Engineer: The binder covers an acidic stretch of helices and a neighboring hydrophobic patch on the target, a transcription regulator with an HTH domain from Cyanophyceae.

The target sequence is: MQNIARISGKMTLTINPESYGKLLSKYLPKVITNEAENERALSIAETLSNQSDLTPEEEQLLDLLVTLIEDFETKQYTFENNSTPLSRLHFLMEANNLRQSDLLDIFGSKGIASEVFNGKRQISKNHAVRLGARFNVDPALFLV

The starting design, a 66-residue minibinder with three helices, is: RLRVQALREIRKLRKGPGDPRVQAALDIAKDAYELLKKGKDDEEEEEDVETMMSQLSSFLKKLEKQ

Backbone model:
Amino acid sequence: MQNIARISGKMTLTINPESYGKLLSKYLPKVITNEAENERALSIAETLSNQSDLTPEEEQLLDLLVTLIEDFETKQYTFENNSTPLSRLHFLMEANNLRQSDLLDIFGSKGIASEVFNGKRQISKNHAVRLGARFNVDPALFLV
Amino acid sequence: RLRVQALREIRKLRKGPGDPRVQAALDIAKDAYELLKKGKDDEEEEEDVETMMSQLSSFLKKLEKQ
């Protein structure tokens, strides 16, 4: 069977049907309906993405797997988004191995810092700008 | 590569505890994934994504130690 992907004036990558069919038979990609299938798809995608050179067929399969995984993850997002400026601050502190005492220069006093971390005081725009600079992120993460 | 990594991190965070920090990390991971999906024609977005991925990796390492 001949590869008929010579399309003049259009595209570059031509998928060889026989090669792609072998990849499909080997990996058996499918719509993901549970966590085990999602893990399997992710593992295959990781294997492909770690290769130094991908064939056009492998690139196509990787894109397919990413699309299927994205579809599953979107359907799994059933929780209300409950993140808050404070929870984002706690995340960034944990990610950077920081304690409340490491941020006193930003908040100006132990009292103000304590009230922010206890949820009794909202993070101000001024504090958000300083926190954004400290964590190298958009200050909007710390604002309602 | 970063797209696949972001998807792995989203899965780990989604299956993690219902801790508010984990929920915030999940939101950040979804933002990073969407930027990576766009394929980035914006150098500023690329630097932001790299920063987000670094923060996510650090957080996941600490979470796994607990």

Analyst: All structures and outcomes here are computational predictions, with no experimental measurements behind them. Each step mutates the binder and is compared with the parent, the best design so far.

Engineer: What does V4->L + Q55->M do?

Analyst: The calculation disfavors it. In helix 1, V4 rests against target A45, E46 and S49. In helix 3, Q55 touches target F91 and L92 and hydrogen-bonds to the F135 backbone. The variant has no reliable placement; either leucine's bulk or methionine's lack of an amide could be responsible.

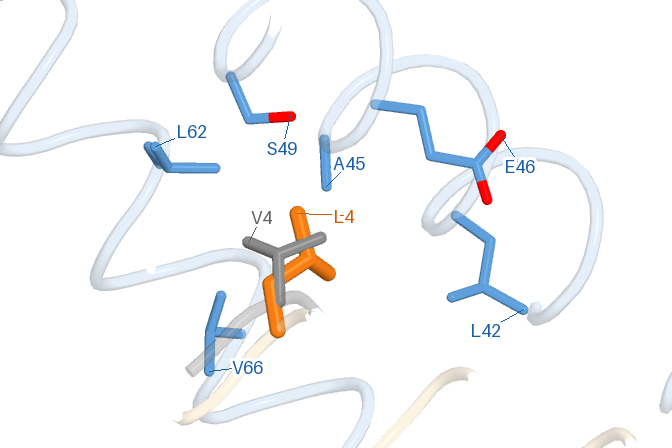
V4->L is shown near target A45, E46 and S49, with the old side chain gray, the new one orange and target residues blue. These views use one predicted model apiece and draw its polar contacts as dashes; the text goes by what most predictions agree on, which may be fewer bonds.

Engineer: And L56->E, in helix 3?

Analyst: It is disfavored. L56 lies against target F91, and with glutamate no dependable complex emerges. Burying a charge beside that aromatic ring is probably costly.

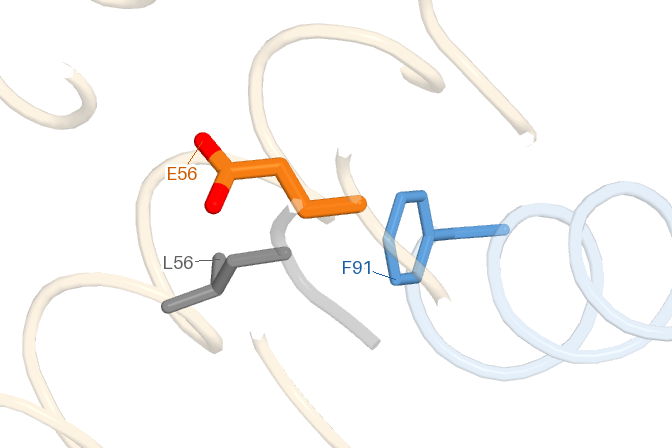
L56->E is shown beside target F91.

Engineer: How about L7->F + A24->L?

Analyst: The pair is disfavored. L7 in helix 1 meets target V66 and I69, while A24 in helix 2 meets target S87 and R88. Either larger replacement might crowd its site, but the new arrangement is too uncertain to tell.

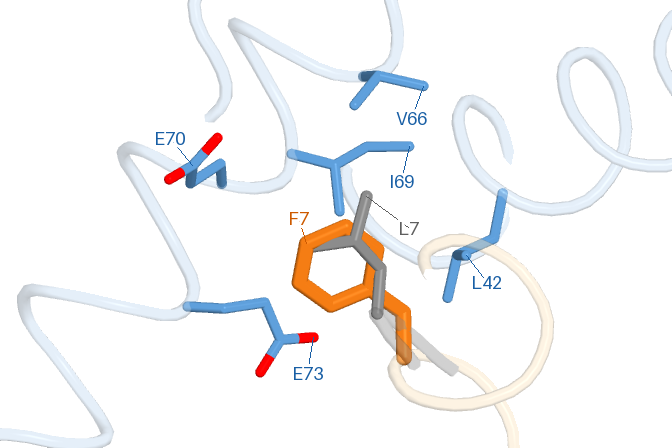
L7->F is shown near target V66 and I69.

Engineer: What happens with R14->I + S58->I?

Analyst: This is disfavored too, with no trustworthy docking. R14 in helix 1 forms salt bridges with target E35 and E73 and touches Q76; binder S58 only grazes target A95. Isoleucine cannot make those bridges, a plausible cause, though the mutations are not separated.

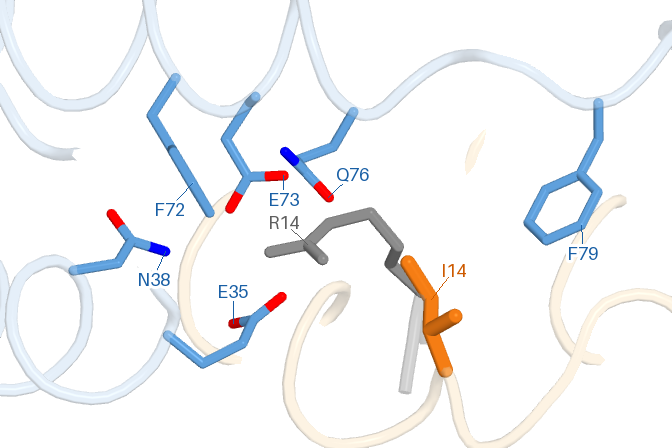
R14->I is overlaid on the parent's pose near target E35, E73 and Q76.

Engineer: What about V4->F alone?

Analyst: The calculation disfavors it and cannot place the binder reliably. The space valine fills beside target A45, E46 and S49 may be too tight for a ring, consistent with the earlier leucine variant.

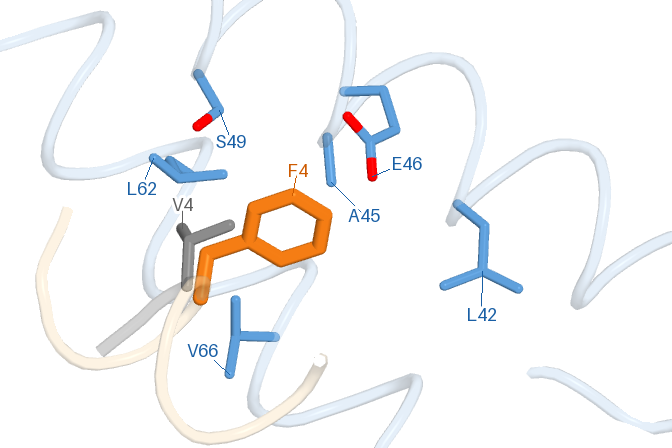
V4->F is shown near target A45, E46 and S49.

Engineer: How does R14->M + T51->V fare?

Analyst: It is disfavored, and its binding geometry is unresolved. Methionine is long but offers no charge to target E35 and E73. Valine removes the hydroxyl from T51, which touches target N136 from helix 3. Either loss could matter.

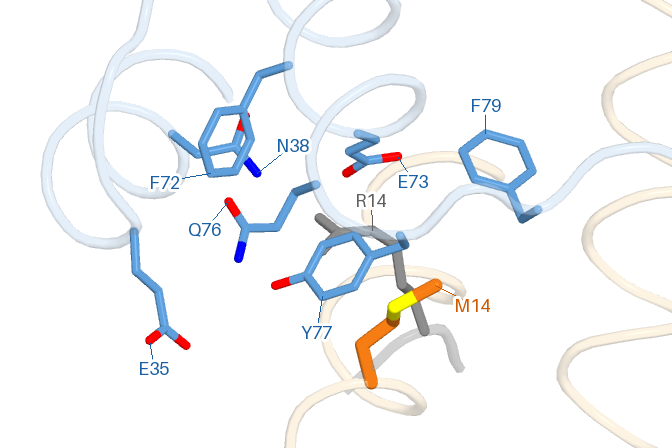
R14->M is shown near target E35, E73 and Q76.

Engineer: And R14->H + Y33->D?

Analyst: That is also disfavored, without a credible pose. Histidine is shorter than arginine and mostly neutral. Y33 in helix 2 leans on target V66 and E70 and hydrogen-bonds to E70, which aspartate might repel. The starting design remains the parent.

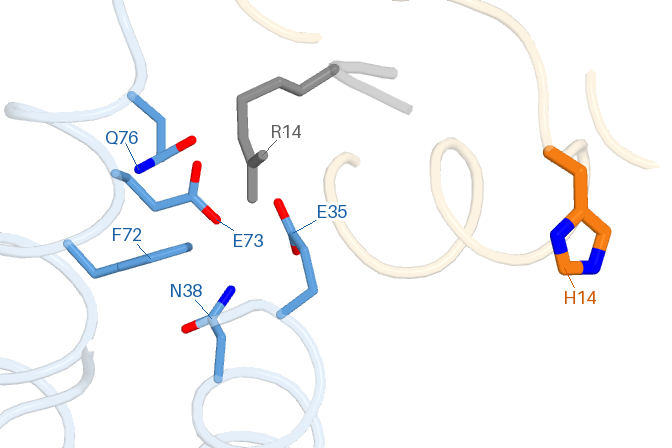
R14->H is overlaid on the parent's pose near target E35, E73 and Q76.

Engineer: What does Q55->K do?

Analyst: It is favored by the calculation and carried forward. Lysine gives up glutamine's contacts with target F91, L92 and F135 to lie against A95 and N96, hydrogen-bonding to N96. Its long chain and polar tip seem to suit this edge of the patch. Among other shifts, binder R3 gains a salt bridge to target E70, binder E34 no longer sits near that acid, and binder F59 loses contact with target E94.

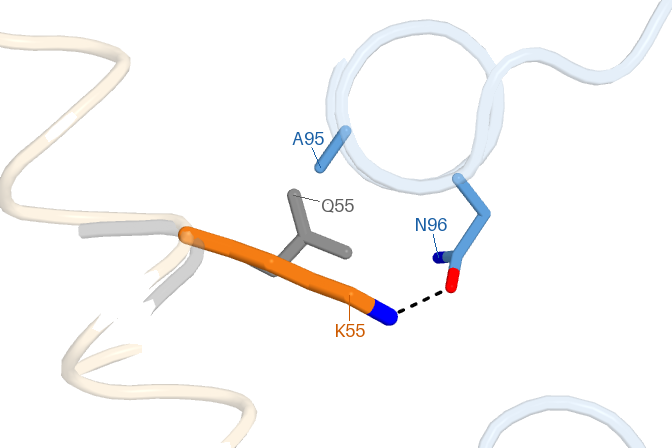
Q55->K is shown near target A95 and N96, with the old binder overlaid on the new pose.

Engineer: What comes of Q23->H + D48->Q?

Analyst: The calculation is indifferent, so the parent stays. In helix 2, histidine keeps Q23's contacts with target loop residues N82 and S83, adds N81 and hydrogen-bonds to N82. In helix 3, glutamine trades D48's hydrogen bond to target N136 for simple packing. The added contacts bring no net predicted benefit.

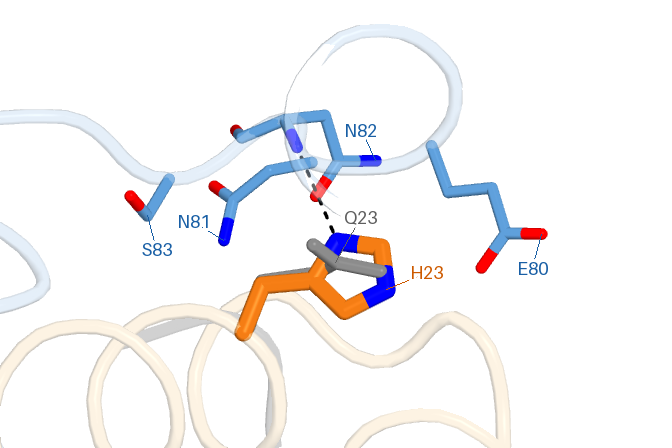
Q23->H is shown near target N81, N82 and S83.

Engineer: And D48->Q by itself?

Analyst: It comes out about level and is not kept. Packing again replaces the hydrogen bond to target N136, while binder Q23 gains one to the target N82 backbone. By comparison, the preceding histidine apparently adds little.

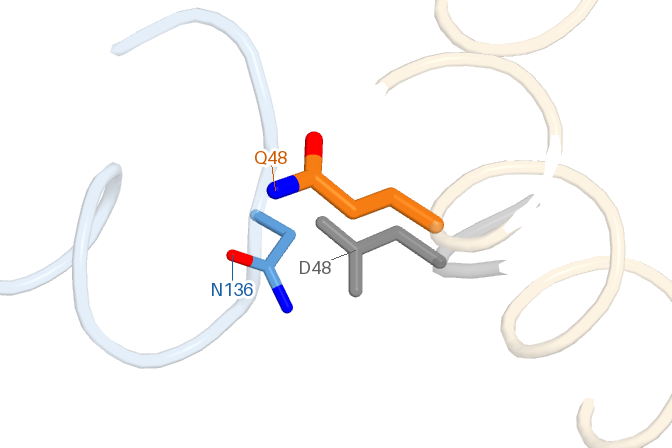
D48->Q is shown beside target N136.

Engineer: What about A25->I, in helix 2?

Analyst: It is strongly disfavored. Alanine sits directly against target F91, and isoleucine leaves no convincing complex. There is probably no room for a branched side chain.

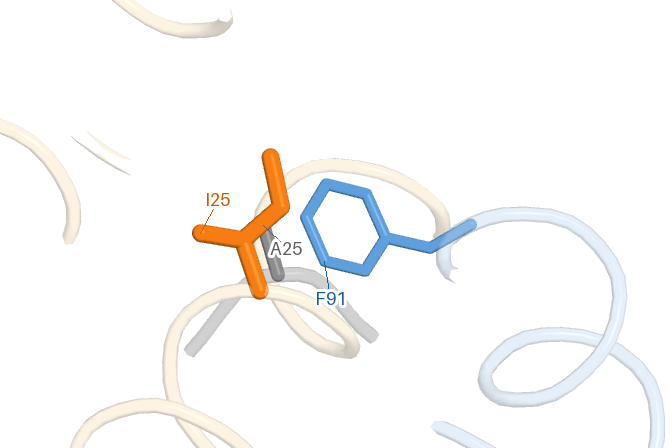
A25->I is shown beside target F91.

Engineer: How does D48->Q + L63->V turn out?

Analyst: The calculation favors it, and both mutations join the parent. Q48 now both touches target N136 and retains the hydrogen bond. Since D48->Q alone is neutral, L63->V appears to matter, by itself or in combination. Neither residue at binder position 63 steadily contacts the target, so its effect may be indirect, perhaps through the seating of helix 3.

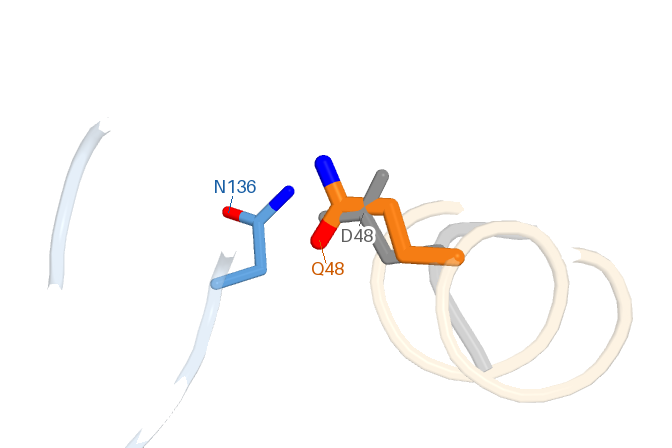
D48->Q is shown with target N136.

Engineer: What does R14->N give?

Analyst: The calculation strongly disfavors it, and the binder's position becomes uncertain. Short, neutral asparagine cannot replace the salt bridges to target E35 and E73. This step isolates binder position 14, and all its variants fit a need for reach and positive charge.

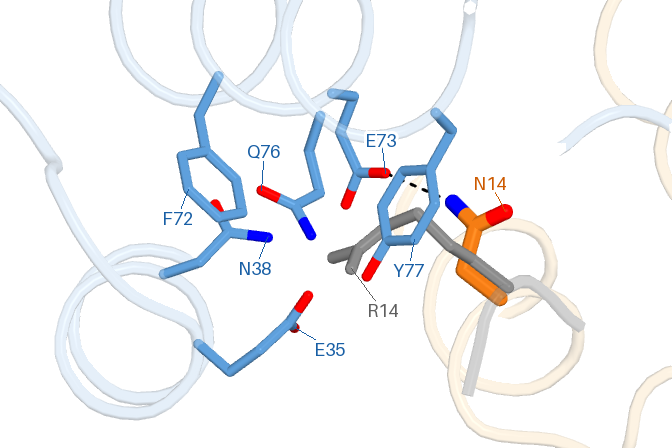
R14->N is shown near target E35, E73 and Q76.

Engineer: And R3->E, in helix 1?

Analyst: It is strongly favored and becomes the parent. The salt bridge to target E70 disappears, and glutamate finds no lasting partner, while binder D31 gains contact with target D138. These contacts do not explain so large a gain. Possibly an acid near the helix's amino end stabilizes the binder itself.

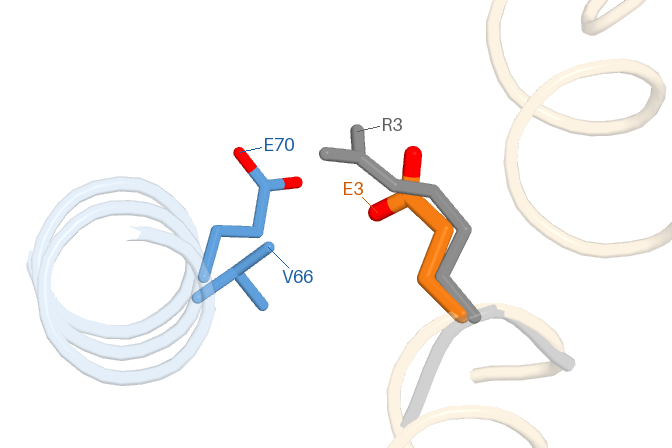
R3->E is shown near target V66 and E70.

Engineer: What about R1->N + L35->R?

Analyst: The pair is favored, and both are kept. Binder position 1, in the opening loop, only brushes target S49 before and after. In helix 2, L35 hardly reaches target N136, whereas arginine lies against it and hydrogen-bonds to its side chain and backbone. That seems the likelier source of the gain, though neither mutation is isolated. Binder F59 also regains contact with target E94.

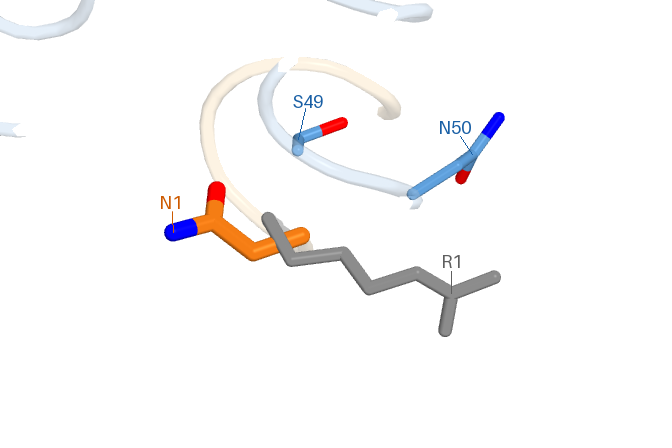
R1->N is shown near target S49 and N50.

Engineer: How does Q23->H do on this parent?

Analyst: It makes essentially no difference and is not adopted. Glutamine rests on target S83, while histidine only skims the loop from E80 to S83, which seems to tolerate either.

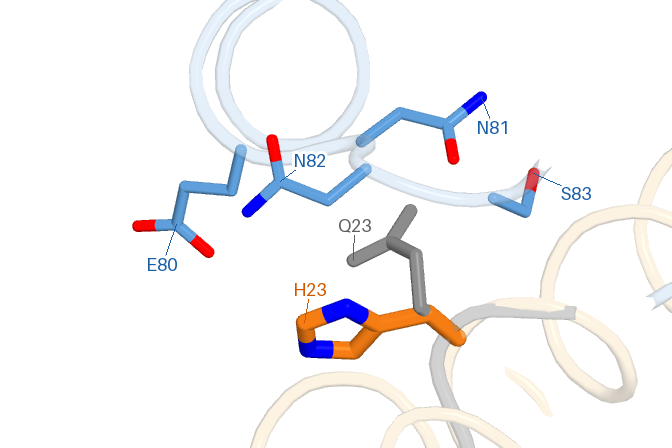
Q23->H is shown near target E80, N81, N82 and S83.

Engineer: Which design is best overall?

Analyst: The one carrying R1->N + R3->E + L35->R + D48->Q + Q55->K + L63->V. The calculation strongly favors it over the start and models its interface confidently.

Its sequence is: NLEVQALREIRKLRKGPGDPRVQAALDIAKDAYERLKKGKDDEEEEEQVETMMSKLSSFLKKVEKQ

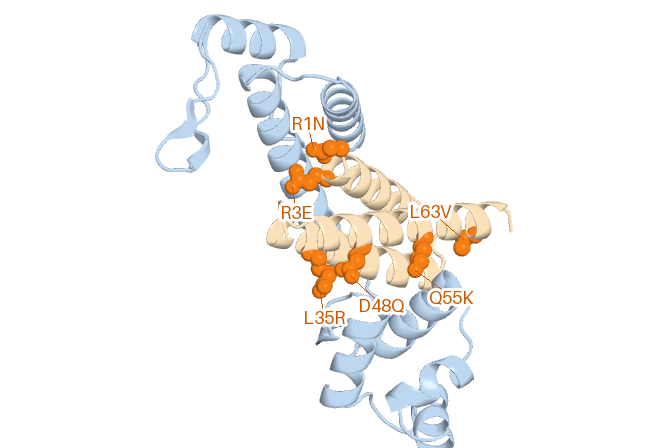
The final complex is shown with the target pale blue, the binder pale orange and side chains that differ from the start as orange spheres.

Engineer: So what does this target want from a binder?

Analyst: The predictions favor long, positive side chains facing its acidic helices. Binder R14, bridging target E35 and E73, has the clearest support; binder R8, R11 and K37 also form salt bridges but are never varied.

They favor closely fitting hydrophobic residues as well: binder V4 at target A45, binder L7 at target V66 and I69, and binder A25, I28, L56 and F59 around target F91. At the rim, the favored designs offer long hydrogen-bond donors: binder K55 to target N96, and binder R35 and Q48 to target N136. They also carry E3 and V63, which lack steady target contacts.

The predictions argue against bulk at binder positions 4 and 25, an acid at 56, and losing the long, charged side chain at 14.